# Changes to a minibinder against a DUF5615 protein

A histidine on a helix of the target, a DUF5615 domain-containing protein from Actinomycetota, lay beneath one helix of an 86-residue minibinder. All structures and outcomes here came from computer prediction, and none was tested experimentally.

Target sequence: MRFLLDECISARLVALLADAGHDVAHVSERGLGGHVDEEVLDAARAEERVLVSADTDFGELLARQGAALPSLVLFRQGNRGPEHHAATLLGNLEYIAEDLDAGAIVVFTNDNIRIRSLPVGN

Starting binder: QRERERPPPPLSPETARRALRAVLAGDIKEARVTVEREGGDTVWSVFIFLRSGRVLAFPVRNVSLSASELLDRILRAARRAYAALQ

That histidine, His84, met binder Ser68, Leu71 and Leu75 from helix 2. Binder helix 1 reached target Glu83, while the binder's N-terminal segment paired with the target strand running from Asn112 to Ser117. Each mutant was built on and compared with the reference, the best design up to that point.

## Mutant 1

p.Arg4Tyr/p.Ser66Thr/p.Ser68Trp was predicted to be strongly deleterious. No reliable placement emerged. In the reference, binder Arg4 formed a salt bridge with target Asp99, both serines hydrogen-bonded to target Asn110, and Ser68 also bonded to target His84. Tyrosine lacks the charge and tryptophan may have been too bulky, but the causes could not be separated.

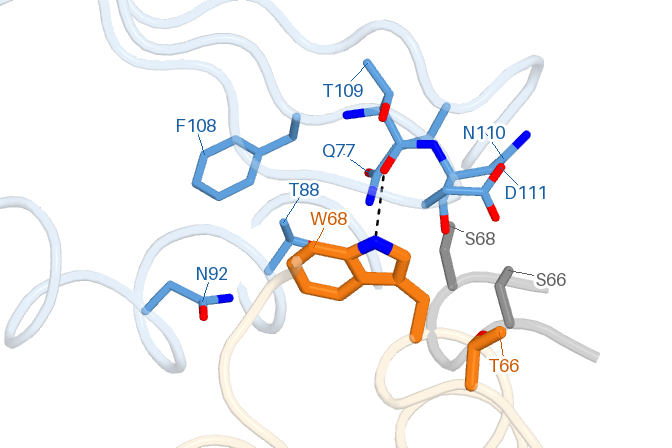
p.Ser68Trp and p.Ser66Thr near target Gln77, Asn110 and Asp111, with old side chains gray, new ones orange and target residues blue. Each close-up shows one of several predicted models, with close polar atoms joined by dashes; the text goes by what most predictions agree on, which may be fewer bonds.

## Mutant 2

By the model, p.Glu3Asp/p.Leu71Phe was much less likely to bind. Its position on the target was uncertain. Binder Glu3 had only grazed target Ile115 and Arg116, whereas Leu71 had rested against target His84, where a rigid aromatic ring might have fitted poorly.

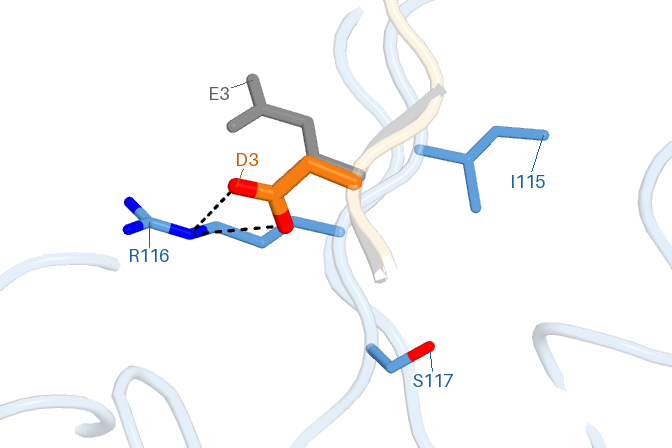
p.Glu3Asp beside target Ile115, Arg116 and Ser117.

## Mutant 3

The prediction for p.Arg6Ile/p.Pro13Lys/p.Ala22Phe was strongly deleterious. Binder Ile6 kept its backbone bond to target Ile113 and leaned on that residue instead of Tyr95. Binder Phe22 added target Leu16 and Ala86 to alanine's contact with Glu83, while position 13 stayed off the interface. Binder Arg4 lost its hydrogen bond to target Tyr95, but the contacts hardly explained so large a drop.

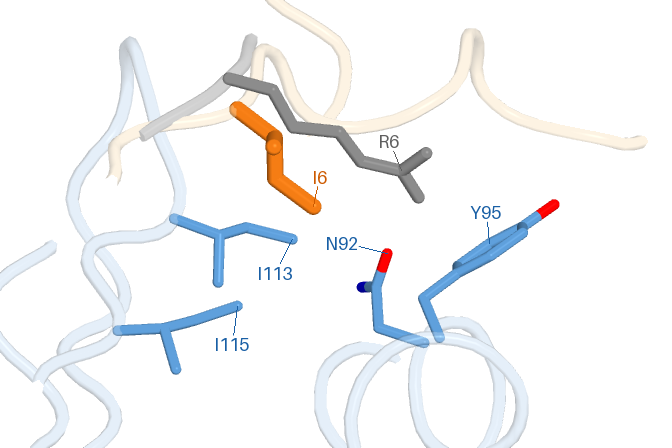
p.Arg6Ile among target Asn92, Tyr95, Ile113 and Ile115.

## Mutant 4

p.Arg2Pro/p.Pro8Met/p.Arg18Leu was predicted to be beneficial and became the reference. Binder Met8 retained proline's packing against target Asp111, Asn112 and Ile113 and added a backbone hydrogen bond to Asp111. Proline has no amide hydrogen to donate, so replacing it plausibly extended the strand pairing. Binder position 2 lost its backbone bond to target Ser117, and position 18 made no steady contact either way.

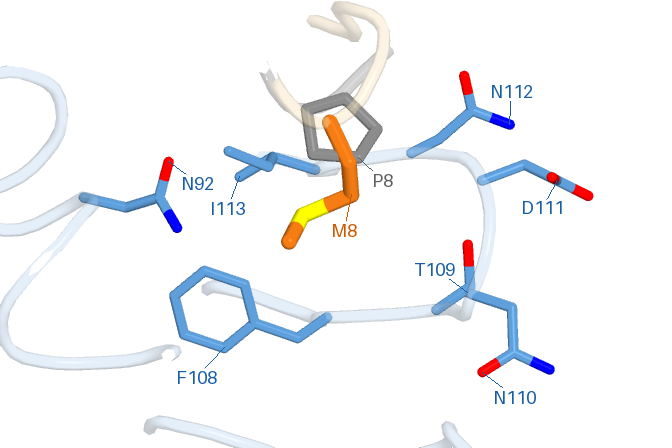
p.Pro8Met beside target Phe108, Asp111, Asn112 and Ile113.

## Mutant 5

With p.Pro2Tyr/p.Asp72Trp, binding became less likely in the model. Binder Tyr2 restored the backbone bond to target Ser117. In helix 2, Trp72 still touched target Arg80 but gave up aspartate's salt bridge. The lost charge or the added bulk may have outweighed the recovered bond.

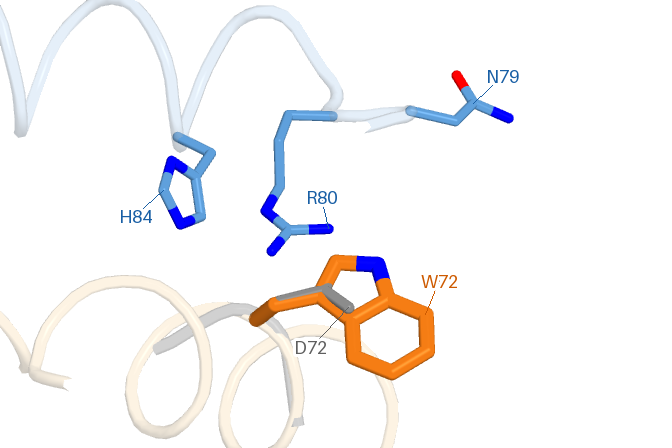
p.Asp72Trp near target Asn79, Arg80 and His84.

## Mutant 6

p.Ala22Val/p.Leu75Arg came out as strongly deleterious in the prediction. No dependable complex was obtained. Binder Ala22 had touched target Glu83, and Leu75 had covered target His84. Arginine may have brought charge into a spot suited to hydrocarbon, and branched valine is also a poorer helix former than alanine.

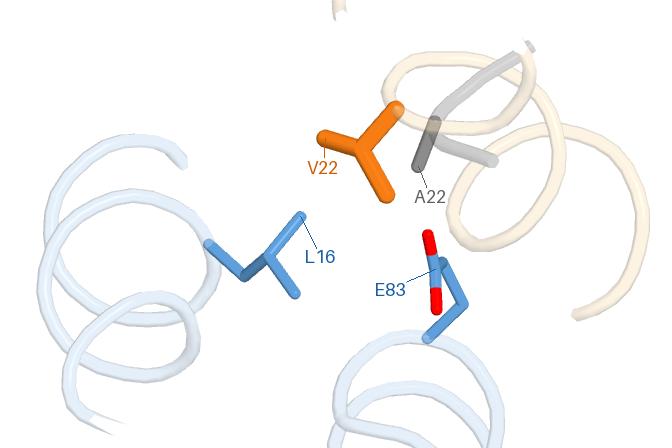
p.Ala22Val near target Leu16 and Glu83.

## Mutant 7

The model rated p.Glu3Gln/p.Pro9Gly/p.Leu75Ile less likely to bind. Binder Gln3 skimmed the target strand as glutamate had, and Ile75 kept the contact with target His84. Binder Gly9 lost proline's packing against target Asn92 and may have loosened the loop after strand 1.

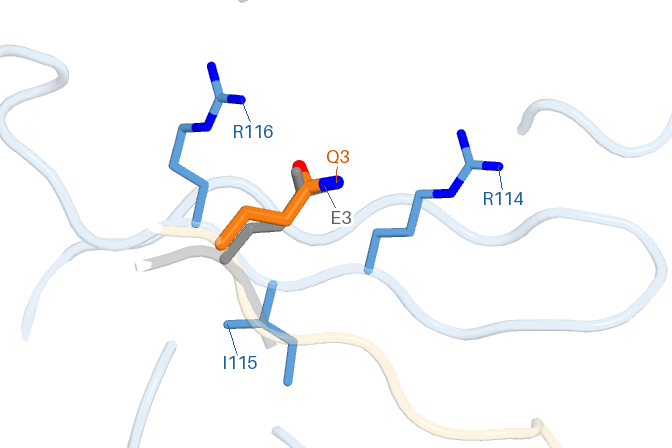
p.Glu3Gln beside target Arg114, Ile115 and Arg116.

## Mutant 8

p.Glu3Ile/p.Arg4Glu/p.Pro7Asp was predicted to be deleterious. Binder Glu4 kept its backbone bond to target Ile115 but faced target Asp99 with a like charge, a probable penalty. Binder Arg6 took over the salt bridge, perhaps softening the loss. Binder Ile3 gained packing against target Arg116, and position 7 remained marginal.

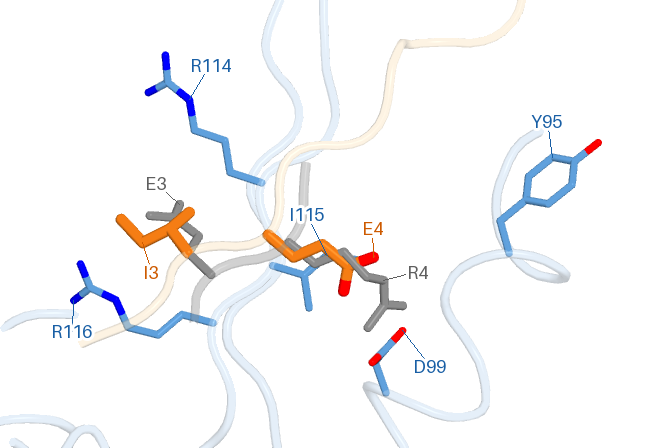
p.Arg4Glu and p.Glu3Ile near target Asp99, Ile115 and Arg116.

## Mutant 9

For p.Glu5Trp/p.Arg6Leu/p.Pro9Ser, the predicted effect was deleterious. Binder Trp5 still lay against target Asn112 and Arg114 but lacked glutamate's salt bridge to the arginine. Binder Leu6 traded target Tyr95 for Ile115, and Ser9 hydrogen-bonded to target Asn92. These new contacts may not have repaid the lost charge pair.

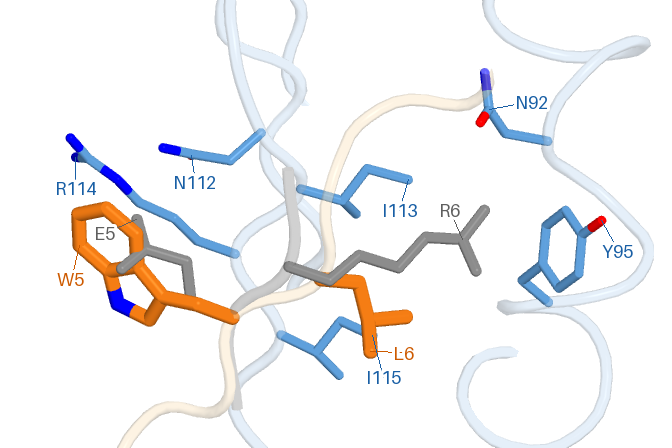
p.Arg6Leu and p.Glu5Trp near target Tyr95, Asn112, Arg114 and Ile115.

## Mutant 10

p.Arg4Lys/p.Leu71Ile left the binder far less likely to bind, according to the model. Binder Lys4 preserved arginine's contacts, including the salt bridge to target Asp99, and Ile71 still met target His84. However, binder Ser66, Asp72 and Leu75 lost their packing against target Asn110, Arg80 and His84, respectively. Isoleucine's branch near the backbone may have unseated helix 2.

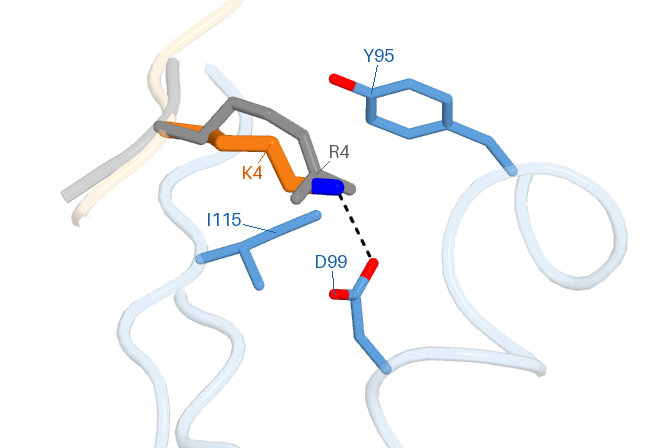
p.Arg4Lys near target Tyr95, Asp99 and Ile115.

## Mutant 11

A strongly deleterious effect was predicted for p.Arg4Asp/p.Thr15Tyr/p.Ser66His. The binder found no convincing position. Its Asp4 would be expected to repel target Asp99. Larger rings also replaced binder Thr15, which had brushed target Ala87, and Ser66, which had bonded to the backbone of target Asn110.

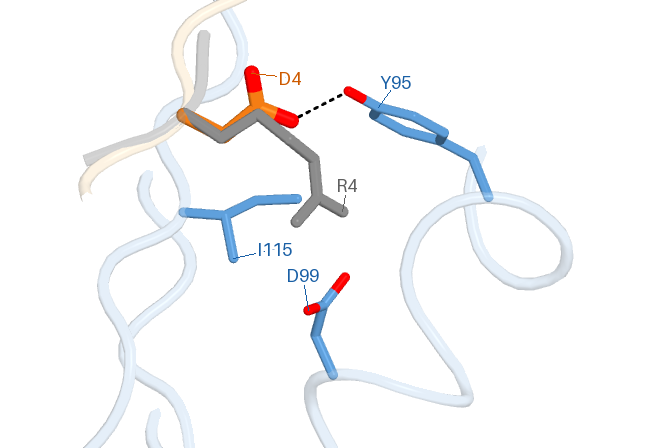
p.Arg4Asp near target Tyr95, Asp99 and Ile115.

## Mutant 12

p.Arg4Asp/p.Ala22Met/p.Leu75Lys was much less likely to bind, by the model. With no trustworthy placement, the effect of binder Met22 near target Glu83 could not be read. The mutant repeated two suspect features: an acid at the position facing target Asp99 and a base at the one covering target His84.

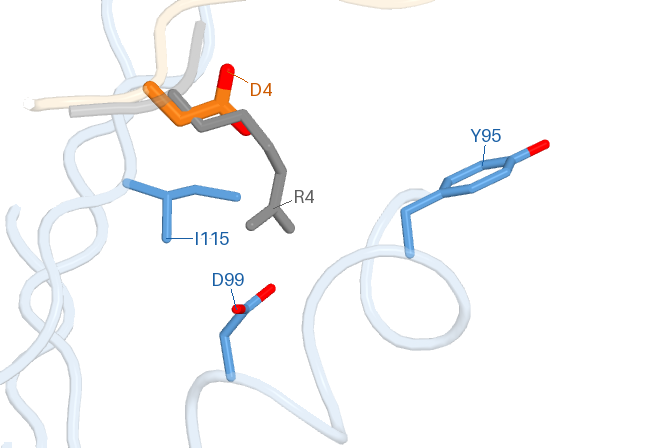
p.Arg4Asp with target Asp99 and neighboring Tyr95 and Ile115.

## Mutant 13

In the prediction, p.Glu3Asp/p.Met8Pro/p.Asp72Glu was strongly deleterious. Restoring binder Pro8 removed the backbone bond to target Asp111, and binder Pro9 left target Asn92. Binder Glu72 touched target Arg80 without a salt bridge, while Asp3 gained packing against target Arg116. The result supported the value of the backbone bond at position 8 without isolating it.

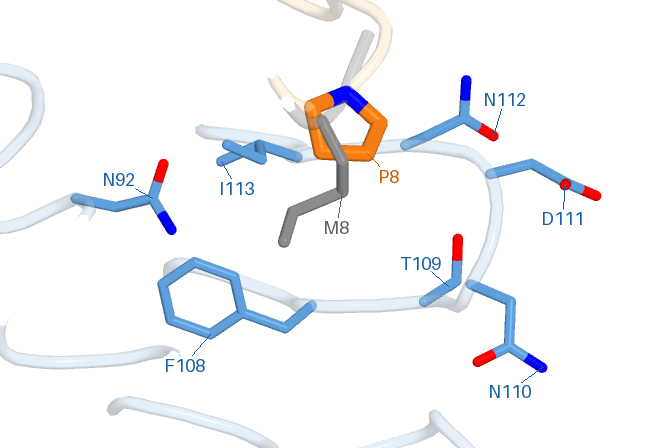
p.Met8Pro beside target Asp111, Asn112 and Ile113.

## Mutant 14

p.Asp72Asn/p.Leu75Ile/p.Arg79Ala was predicted to be neutral, so the reference stayed. Binder Asn72 and Ala79 gave up salt bridges to target Arg80 and Glu83, though Ala79 also removed a like charge near target Arg12. Binder Ile75 reached target Glu83 as well as His84, and helix 1 gained packing against target Ala87 and Leu90. Either those salt bridges mattered little or the gains offset them.

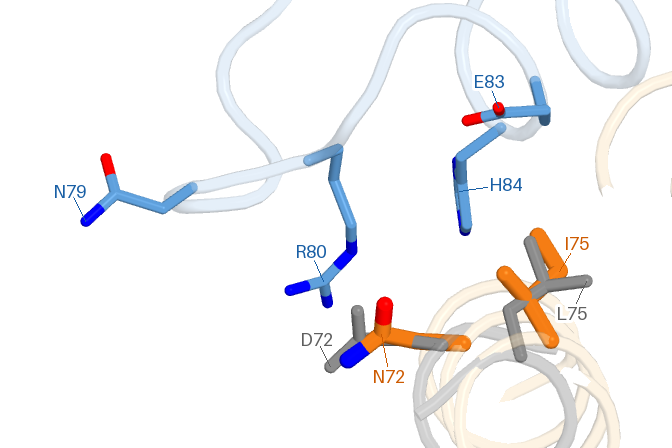
p.Asp72Asn and p.Leu75Ile near target Arg80, Glu83 and His84.

## Mutant 15

By the model, p.Arg6Ile/p.Leu75Ile was more likely to bind, and it replaced the reference. Binder Ile6 kept its backbone bond and packed against target Ile113, while binder Pro9 took up the contact with target Tyr95 that arginine had held. Isoleucine suits both a strand and a nonpolar neighbor. Binder Ile75 again spanned target Glu83 and His84. Both changes had appeared in deleterious mutants, so their companions or background evidently mattered.

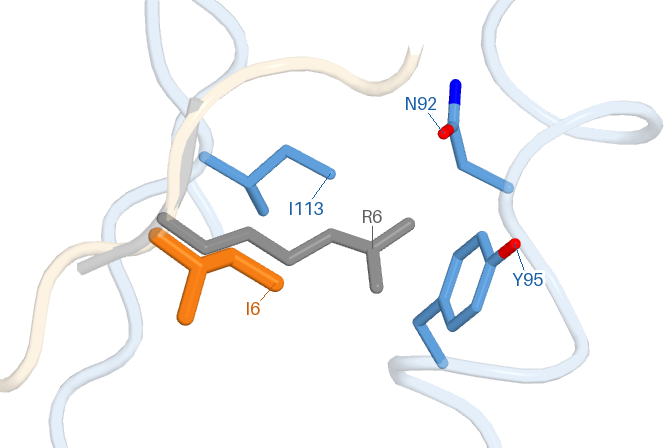
p.Arg6Ile near target Asn92, Tyr95 and Ile113.

## Mutant 16

p.Glu5Gln/p.Met8Leu/p.Leu71Glu had a strongly deleterious predicted effect. The complex could not be modelled with confidence. Binder Glu5 had lain against target Asn112 and Arg114, and Met8 had by now reached target Phe108. Their replacements were fairly conservative, making the charge introduced at binder position 71, against target His84, the likelier cause.

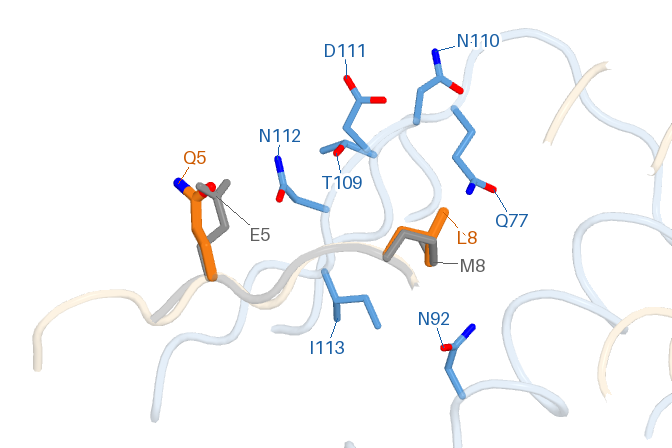
p.Met8Leu and p.Glu5Gln near target Asp111, Asn112 and Ile113.

## Mutant 17

The prediction for p.Ala22Phe/p.Ile28Tyr/p.Val46Ile was beneficial, and the changes were carried forward. Binder Phe22 extended alanine's contacts with target Leu16 and Glu83 to Ala86 and Leu90, plausibly covering a largely nonpolar patch. Binder Arg21 gained a salt bridge to target Asp19. Binder positions 28 and 46 made no steady target contact but could have acted through the fold. With Ile6 and Phe22 both accepted, p.Pro13Lys became the main suspect in mutant 3, although the background differed.

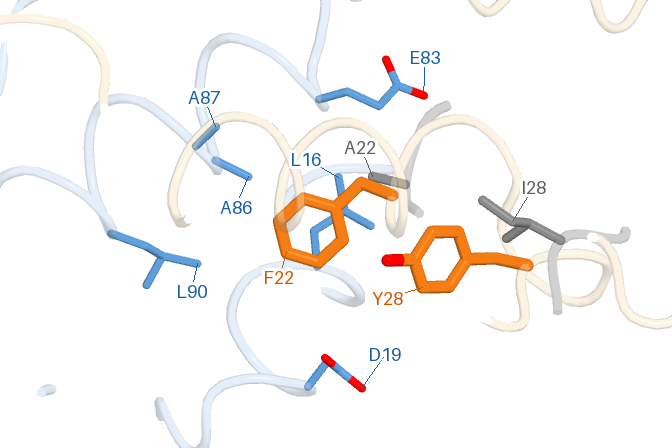
p.Ala22Phe and p.Ile28Tyr with target Leu16, Glu83, Ala86 and Leu90.

## Mutant 18

p.Met8Ser/p.Arg79Lys was about as likely to bind as the reference, by the model, and was not kept. Binder Ser8 lost methionine's packing but retained the backbone bond to target Asp111 and added hydrogen bonds to the backbone of Asp111 and Asn112. Binder Lys79 kept the salt bridge to target Glu83 without crowding target Arg12. Position 8 thus seemed to depend more on its backbone than on bulk.

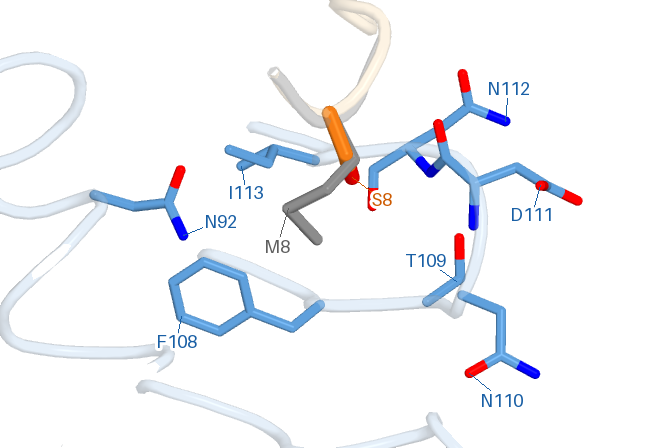
p.Met8Ser beside target Phe108, Asp111, Asn112 and Ile113.

## The final design and the target's preferences

Mutant 17 was the overall best, far more likely than the start to bind by the model, with a confidently predicted interface. It carried p.Arg2Pro/p.Arg6Ile/p.Pro8Met/p.Arg18Leu/p.Ala22Phe/p.Ile28Tyr/p.Val46Ile/p.Leu75Ile.

Final binder: QPEREIPMPPLSPETARLALRFVLAGDYKEARVTVEREGGDTVWSIFIFLRSGRVLAFPVRNVSLSASELLDRIIRAARRAYAALQ

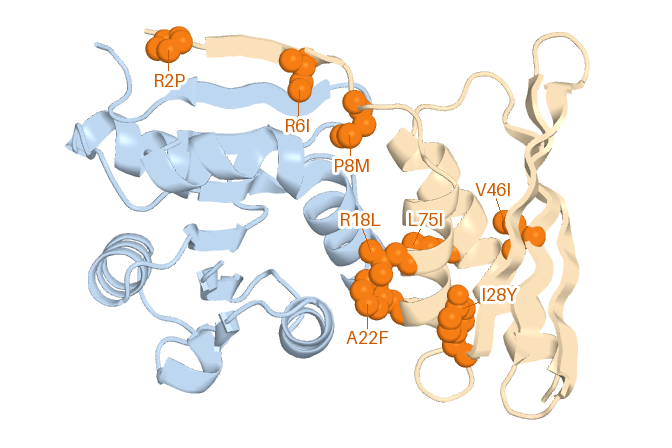
The final complex, with the target pale blue, the binder pale orange and side chains that differ from the start as orange spheres.

No change was tested alone, so these preferences remained inferences. Along the target strand, the predictions favored backbone pairing from binder positions 2, 4, 6 and 8 to target Ser117, Ile115, Ile113 and Asp111. They favored binder Arg4 opposite target Asp99, Glu5 opposite target Arg114, nonpolar Ile6 against target Ile113, and methionine or serine at position 8.

On the target's helices, they favored binder Phe22 over the patch around Leu16, Ala86 and Leu90, with aliphatic binder Leu71 and Ile75 against His84. Small, polar serines at binder positions 66 and 68 suited target Asn110, while the salt bridges from binder Asp72 and Arg79 looked more negotiable.

The predictions argued against an acid at binder position 4, proline at 8, glycine at 9, large rings at 66 or 68, a positive charge at 75, and any of the replacements tried for Leu71.